Client: The site mixes oily leucine, isoleucine and phenylalanine side chains with arginines, lysines and glutamates. How does a binder cover the oily parts while accommodating all that charge? The target is the serine/threonine-protein kinase RsbW from Candidatus Kryptonia, and the binder is a 90-residue minibinder.

Target sequence: MPKRGENKELKIDSRLENLHKVREFIRKNAIKFGFDEIEAEKIVLAVDEVCTNSIKHSYRNKPDGEIKIEVKEEKDRFVIIISYGGLPFDPSKVKIESPVEKFKRTGKVKRGKLGMFIVHSFMDDVKYESKGDENVVVLIKFLGRDEKRR

Starting binder: SIKMEILEEIKKVVKKKYGKKDPEKAEKLIKKINKVAELVENSDNDDEEDKILAFFAVEATVKGLVEGPPDGDVSDEEIDRAFNFLKHLV

Consultant: We can explore that through mutations in the binder, judging each design against the best so far, the working design. All structures and binding effects here come from computation, not measurement.

Client: Take E9R/F85G. In the binder's helix 1, E9 lies against the target's R111, and in helix 4, F85 sits among the target's I38, E41, K42 and F122. Does this design gain or lose predicted affinity?

Consultant: It loses a great deal, and no reliable bound arrangement emerges. Glycine removes a well-surrounded ring, while arginine brings positive charge toward R111. Either could be responsible.

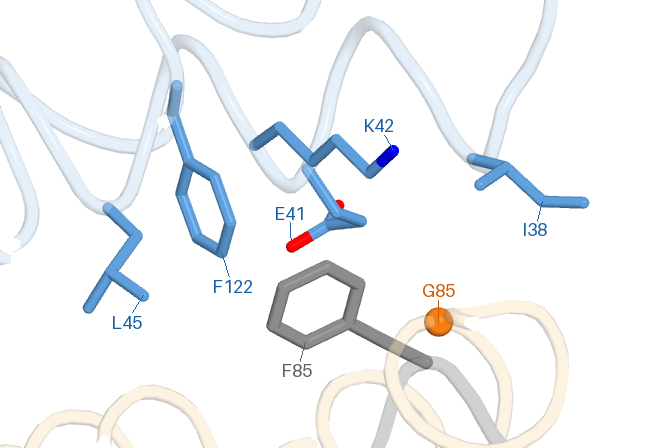
F85G beside target I38, E41, K42, L45 and F122, with the old side chain in gray, the new in orange and target residues in blue. These views use one predicted model apiece and draw its polar contacts as dashes; the discussion ignores those that don't recur across predictions.

Client: I52, in helix 3, has no consistent partner on the target. Suppose I say I52L would impair recognition. True?

Consultant: Not true; predicted recognition improves. L52 meets the target's F103, probably because leucine branches farther from the backbone and places its methyl groups within reach of the ring. I52L enters the working design.

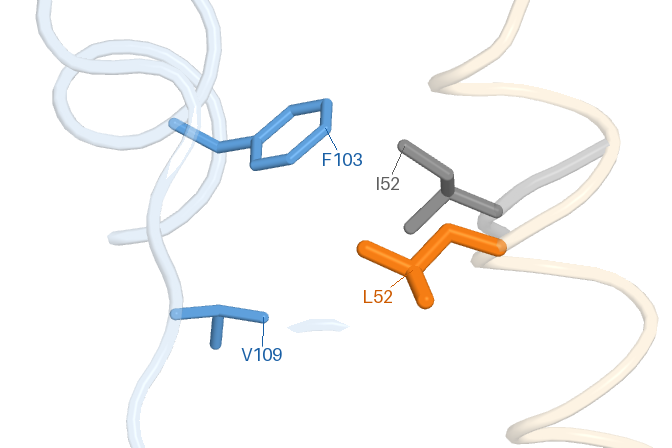
I52L with target F103 and V109.

Client: Also in helix 3, the binder's E49 rests against target F103 and K104. Would E49W be worth keeping for binding?

Consultant: No, predicted binding declines sharply, and the binder finds no dependable placement. Tryptophan may be too bulky here, and it gives up a negative charge beside a lysine.

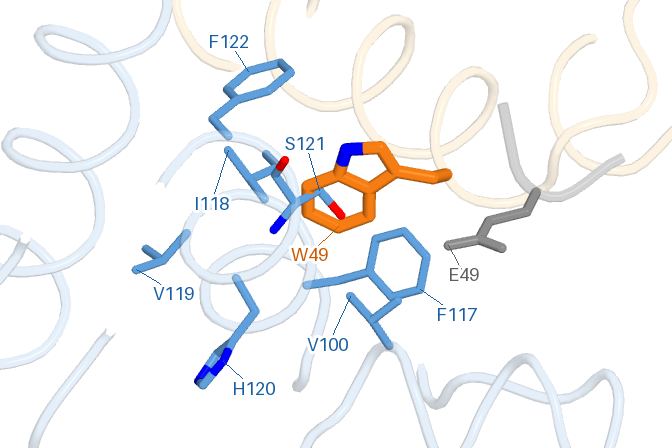
E49W laid onto the earlier design's pose, near target V100, F117, I118, S121 and F122.

Client: T61, in the same helix, only grazes target L45. Can you tell me whether T61D improves or worsens binding?

Consultant: It worsens predicted binding greatly, leaving the complex uncertain. A carboxylate beside leucine may lose water without finding a partner, and aspartate could also weaken the helix.

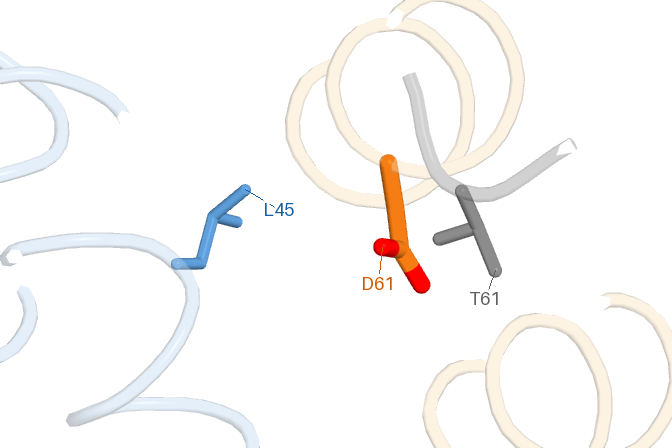
T61D with target L45.

Client: In P70V/R81Q, the loop residue P70 starts against target E17, and R81 of helix 4 against target R27, despite their like charges. Is affinity gained or lost?

Consultant: The prediction is a large loss. V70 just brushes E17, Q81 has no lasting contact, and the binder's L53 leaves target F117. Both mutated positions lose their grip, so I can't single one out.

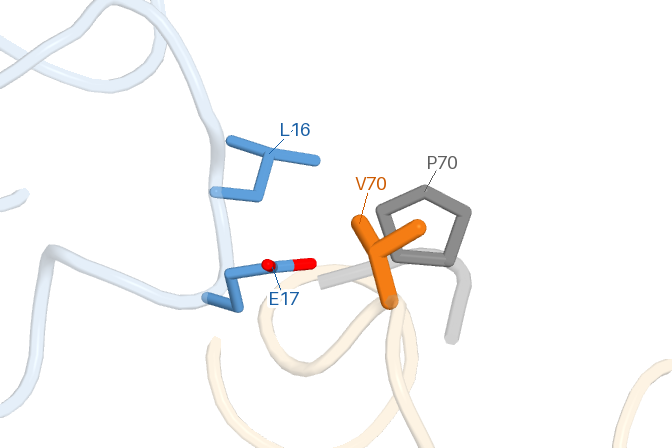
P70V with target L16 and E17, the old binder laid onto the new pose.

Client: In helix 3, L53 nestles among target F117, I118, S121 and F122, while A57 lightly touches L45, I118 and F122. Is it true that L53K/A57M would impair recognition?

Consultant: True, and severely in the prediction. M57 reaches F117 and F122, but K53 only skims V100, F117 and S121. The binder shifts, separating its P70 from E17 and its L89 from F122. Charge in an oily patch is a plausible cause, though methionine could also crowd it.

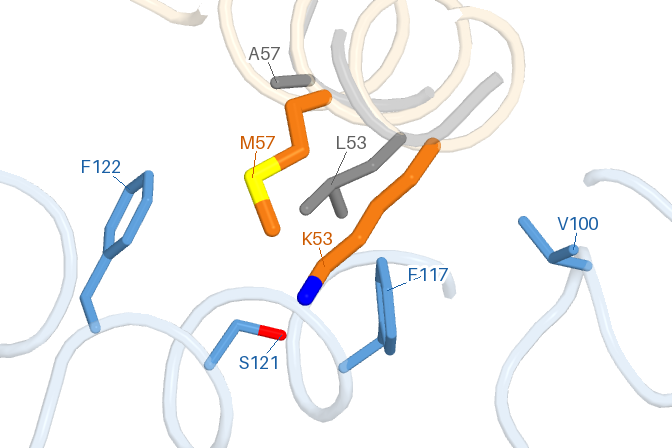
L53K/A57M with target V100, F117, S121 and F122, the old binder laid onto the new pose.

Client: Back to R81, alongside the target's R27. If R81N were adopted, would it be worth keeping?

Consultant: No, predicted binding declines. N81 makes no regular contact with the target. Arginine's long chain and flat tip can lie against another arginine, and that contact apparently outweighs the repulsion.

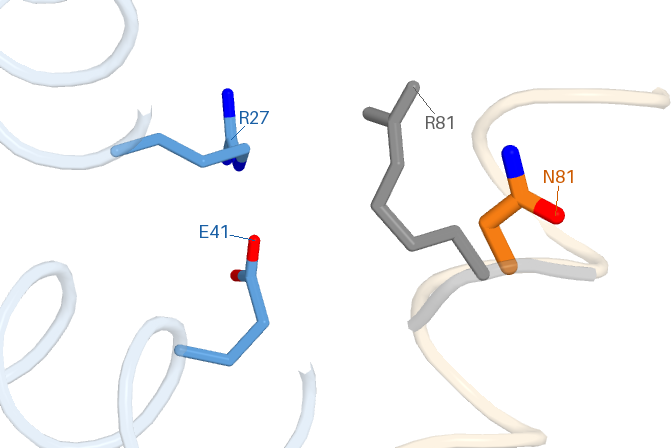
R81N with target R27 and E41.

Client: P69H/R81D changes that same neighbor of R27, plus a loop proline that grazes target E17 and H20. Does it improve or worsen binding?

Consultant: It worsens modelled binding substantially. H69 has no steady partner, and the binder moves, with D81 forming a salt bridge to the target's K104 instead. Binder L52, F56 and P70 lose F103, V109 and E17, respectively. The new charge pair seems poor compensation, though either mutation could drive the move.

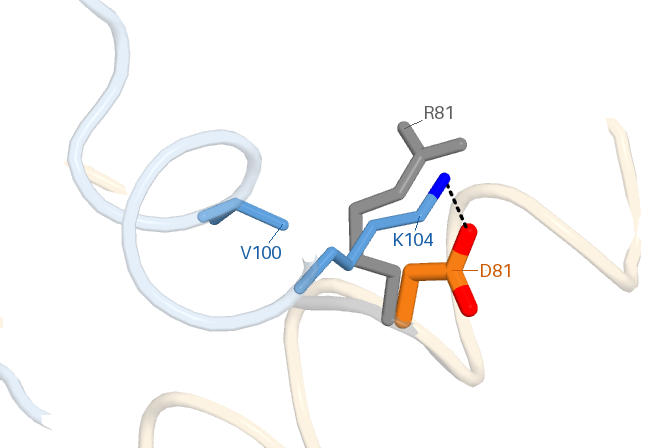
R81D with target V100 and K104, the old binder laid onto the new pose.

Client: Consider F85Q alone, replacing the ring that sits among target I38, E41, K42 and F122. Does affinity rise or fall?

Consultant: Predicted affinity falls steeply, with no trustworthy bound structure. Phenylalanine can cover I38, F122 and the carbon stems of the charged residues, which a flexible polar amide probably cannot.

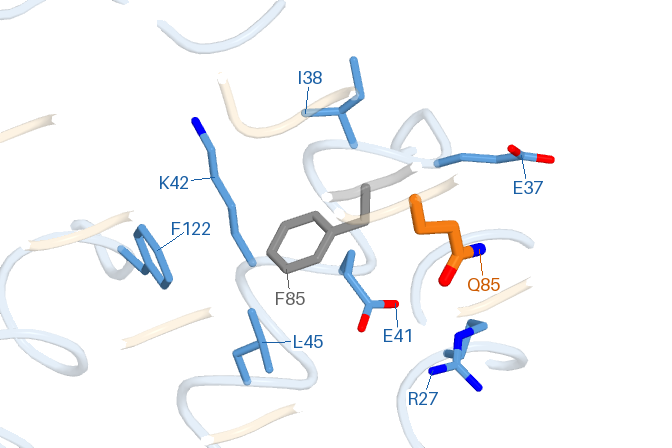
F85Q with target I38, E41, K42, L45 and F122.

Client: At the same spot, with the target's K42 among the ring's neighbors, I claim F85D would impair recognition. True?

Consultant: True, recognition is predicted to suffer badly, and the binding arrangement is again unresolved. Aspartate might pair with K42, but it also approaches E41 and offers little nonpolar surface.

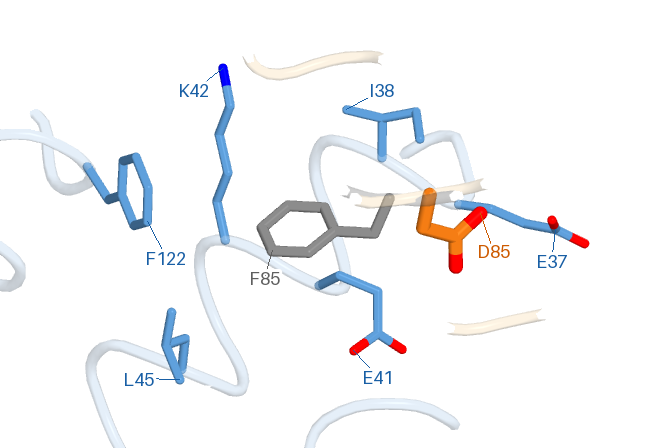
F85D laid onto the earlier design's pose, near target I38, E41, K42 and F122.

Client: In helix 1, I2 leans on target R111 and E9 just reaches it. Would I2Q/E9D be worth adopting?

Consultant: Not especially; predicted binding barely changes. Q2 hydrogen-bonds to the backbone of target V109, while D9 has no consistent contact. This edge may be tolerant, or a gain and a loss may cancel. The working design stays as it is.

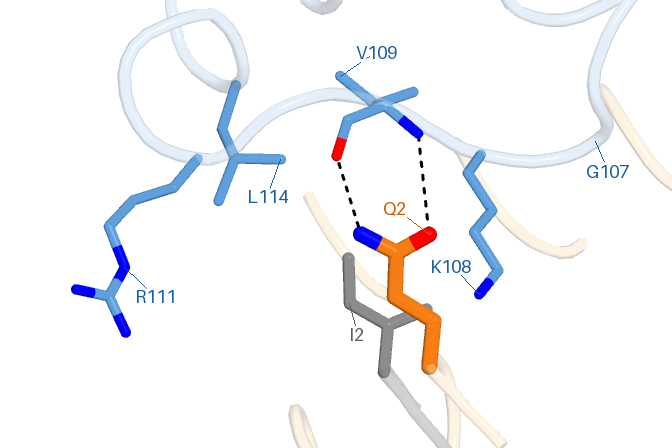
I2Q with target K108, V109, R111 and L114.

Client: The binder's E49 touches target F103 and K104, and L89, in helix 4, touches F122. Can you tell me whether E49D/L89Q improves or worsens binding to the target?

Consultant: It worsens predicted binding by a wide margin. D49 meets V100 and forms a salt bridge with K104, but also nears the target's E101. Q89 only brushes I38, K42 and F122. Binder L52 trades F103 for V100 and F56 gains P99, while L53 loses I118 and F122. Weaker coverage of the oily patch may explain it, though neither mutation can be blamed alone.

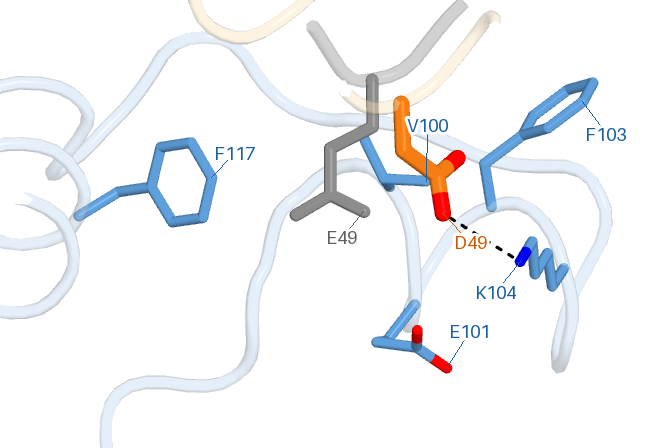
E49D with target V100, E101, F103, K104 and F117.

Client: E59, in helix 3, has a salt bridge to target R111, and F85 has its pocket of I38, E41, K42 and F122. Does E59Q/F85H gain or lose affinity?

Consultant: It is expected to lose heavily, and no convincing complex forms in the model. Glutamine removes the bridge's negative charge, and histidine is smaller and more polar than phenylalanine. Both could matter.

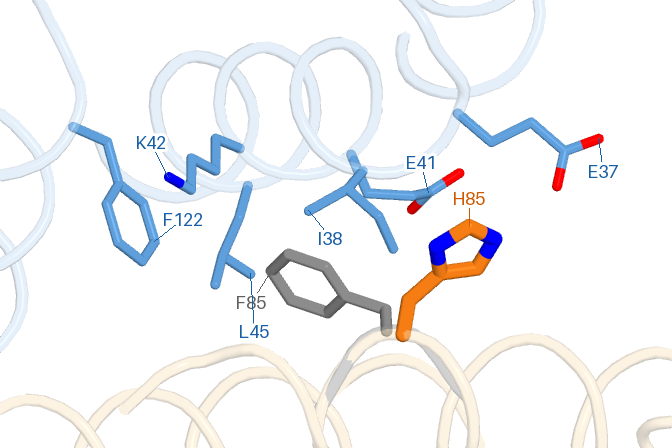
F85H laid onto the earlier design's pose, near target I38, E41, K42 and F122.

Client: K35, in helix 2, has no regular target contact, and P69 grazes target E17 and H20. Would it be true to say K35E/P69G impairs recognition?

Consultant: No, predicted recognition improves. E35 still has no partner, and G69 lightly touches L16, E17, H20 and R23. The backbone of binder G68 now hydrogen-bonds to H20's backbone and to R23, and binder E78 forms a salt bridge with R23, although P70 leaves E17. Removing proline may let the loop settle, but K35E could contribute through overall charge. Both join I52L in the working design.

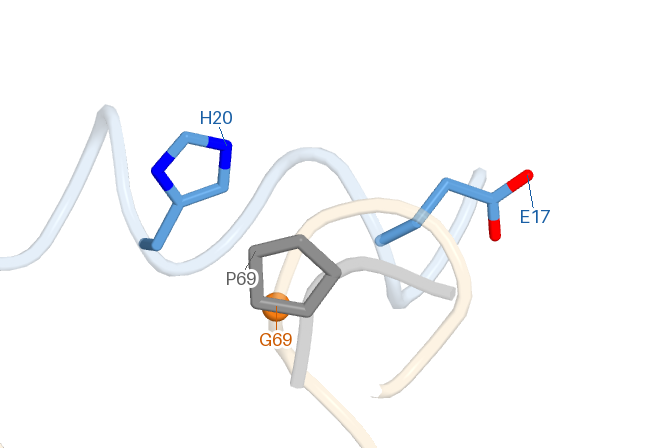
P69G with target E17 and H20.

Client: With G69 now skimming target L16, E17, H20 and R23, would G69A be worth keeping?

Consultant: Not particularly; modelled binding is about the same. A69 brushes E17 and H20. Binder E49, L52 and F56 pick up F117, V100 and P99, respectively, while I2 loses R111. Glycine's special flexibility seems unnecessary, though the working design retains it.

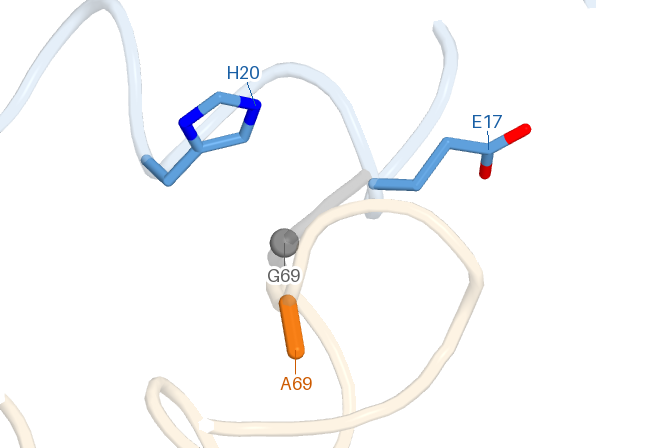
G69A with target E17 and H20.

Client: In helix 3, E49 now rests on target K104, and V58 has no steady contact. Does E49D/V58P improve or worsen binding?

Consultant: It worsens it greatly in the prediction. D49 just reaches the target's S98, and P58 has no partner. Binder I2 moves from R111 to F103, E5 gains a backbone hydrogen bond with R111, and E48 bridges to K104. Proline may distort this central helix, but the shortened acid remains a suspect too.

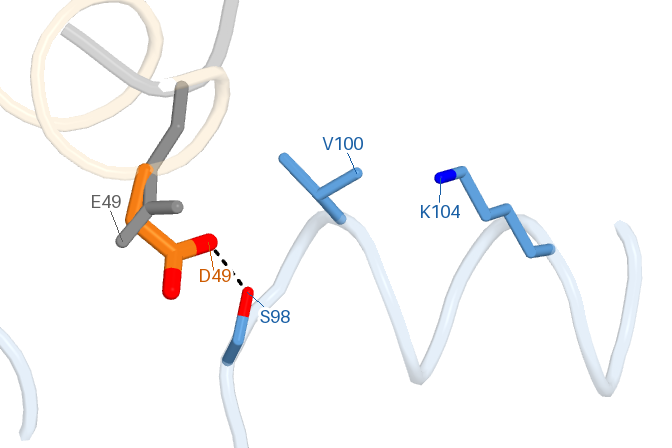
E49D with target S98, V100 and K104.

Client: R81 lies against target R27 and E41, and F85 against I38, E41, K42 and F122. Does R81Y/F85A gain or lose affinity?

Consultant: It loses much of its predicted affinity. Y81 keeps only R27, and A85 only E41. Binder I2 loses R111, and K63 also moves away from that like charge. An underfilled pocket would fit the other results at 85, but tyrosine's own effect is unknown.

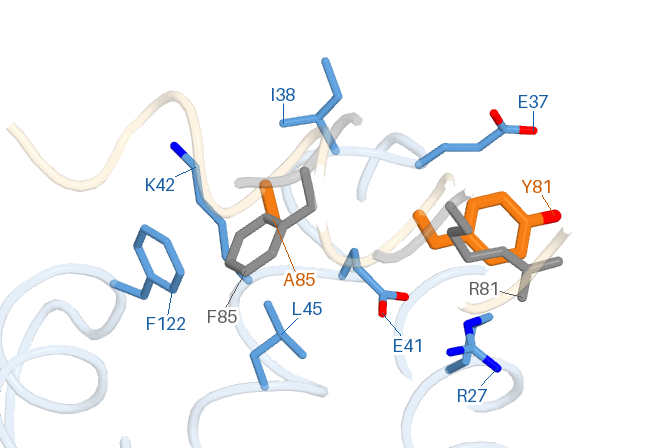
R81Y/F85A with target R27, I38, E41, K42 and F122.

Client: Take F85W, at that same contact with target I38, E41, K42 and F122. It would impair recognition: true or not?

Consultant: True, predicted recognition is impaired, though less than with glutamine or aspartate. W85 contacts E41 and L45 but gives up I38, K42 and F122, and binder R81 loses E41. The larger ring apparently sits differently, suggesting that shape matters as well as oiliness.

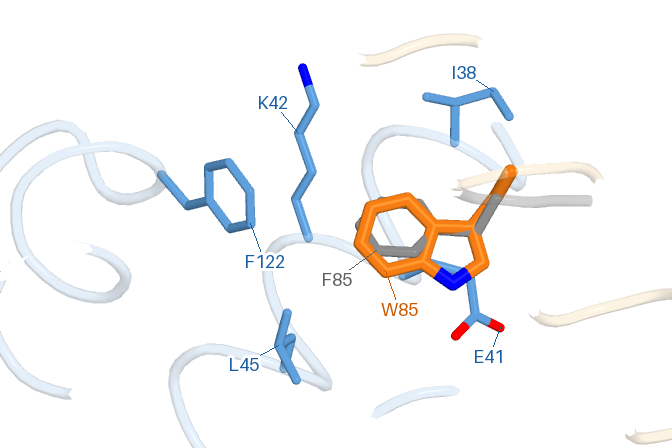
F85W with target I38, E41, K42, L45 and F122.

Client: Which design comes out best overall?

Consultant: The one carrying K35E/I52L/P69G. It is predicted to bind far better than the start, with a confidently modelled interface.

Final binder: SIKMEILEEIKKVVKKKYGKKDPEKAEKLIKKINEVAELVENSDNDDEEDKLLAFFAVEATVKGLVEGGPDGDVSDEEIDRAFNFLKHLV

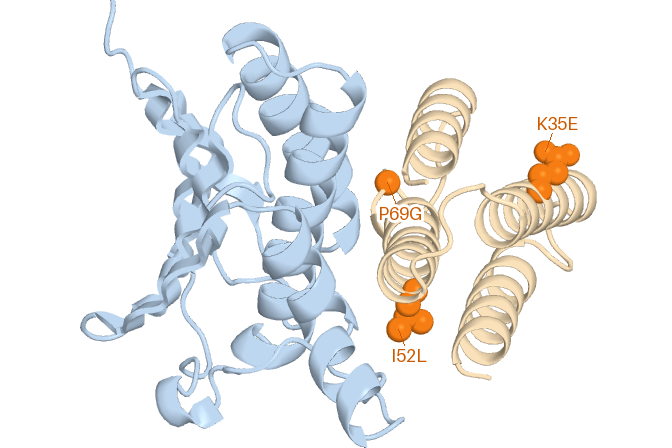
The final complex, with the target in pale blue, the binder in pale orange and side chains that differ from the start as orange spheres.

Client: So what does this target want from a binder?

Consultant: The predictions favor a closely fitted nonpolar center. From helix 3, L52 meets the target's F103, L53 covers F117, I118, S121 and F122, and F56 covers V109, L114, F117 and I118. From helix 4, L89 meets F122, and position 85 prefers phenylalanine to both the polar replacements and tryptophan.

Around that center, they favor long charged side chains: binder E49 by K104, and R81 along R27 and E41. The best design also pairs its E59, E67 and E78 with target R111, K56 and R23, though none of those bridges is tested alone. Glycine or alanine at 69 suits a loop region whose G68 backbone bonds to H20 and R23.

They argue against tryptophan at binder position 49, aspartate at 61 and asparagine at 81. Lysine at 53, glutamine at 89 and proline at 58 also look risky, although each appears only alongside another mutation. A new salt bridge is not expected to make up for lost nonpolar contact.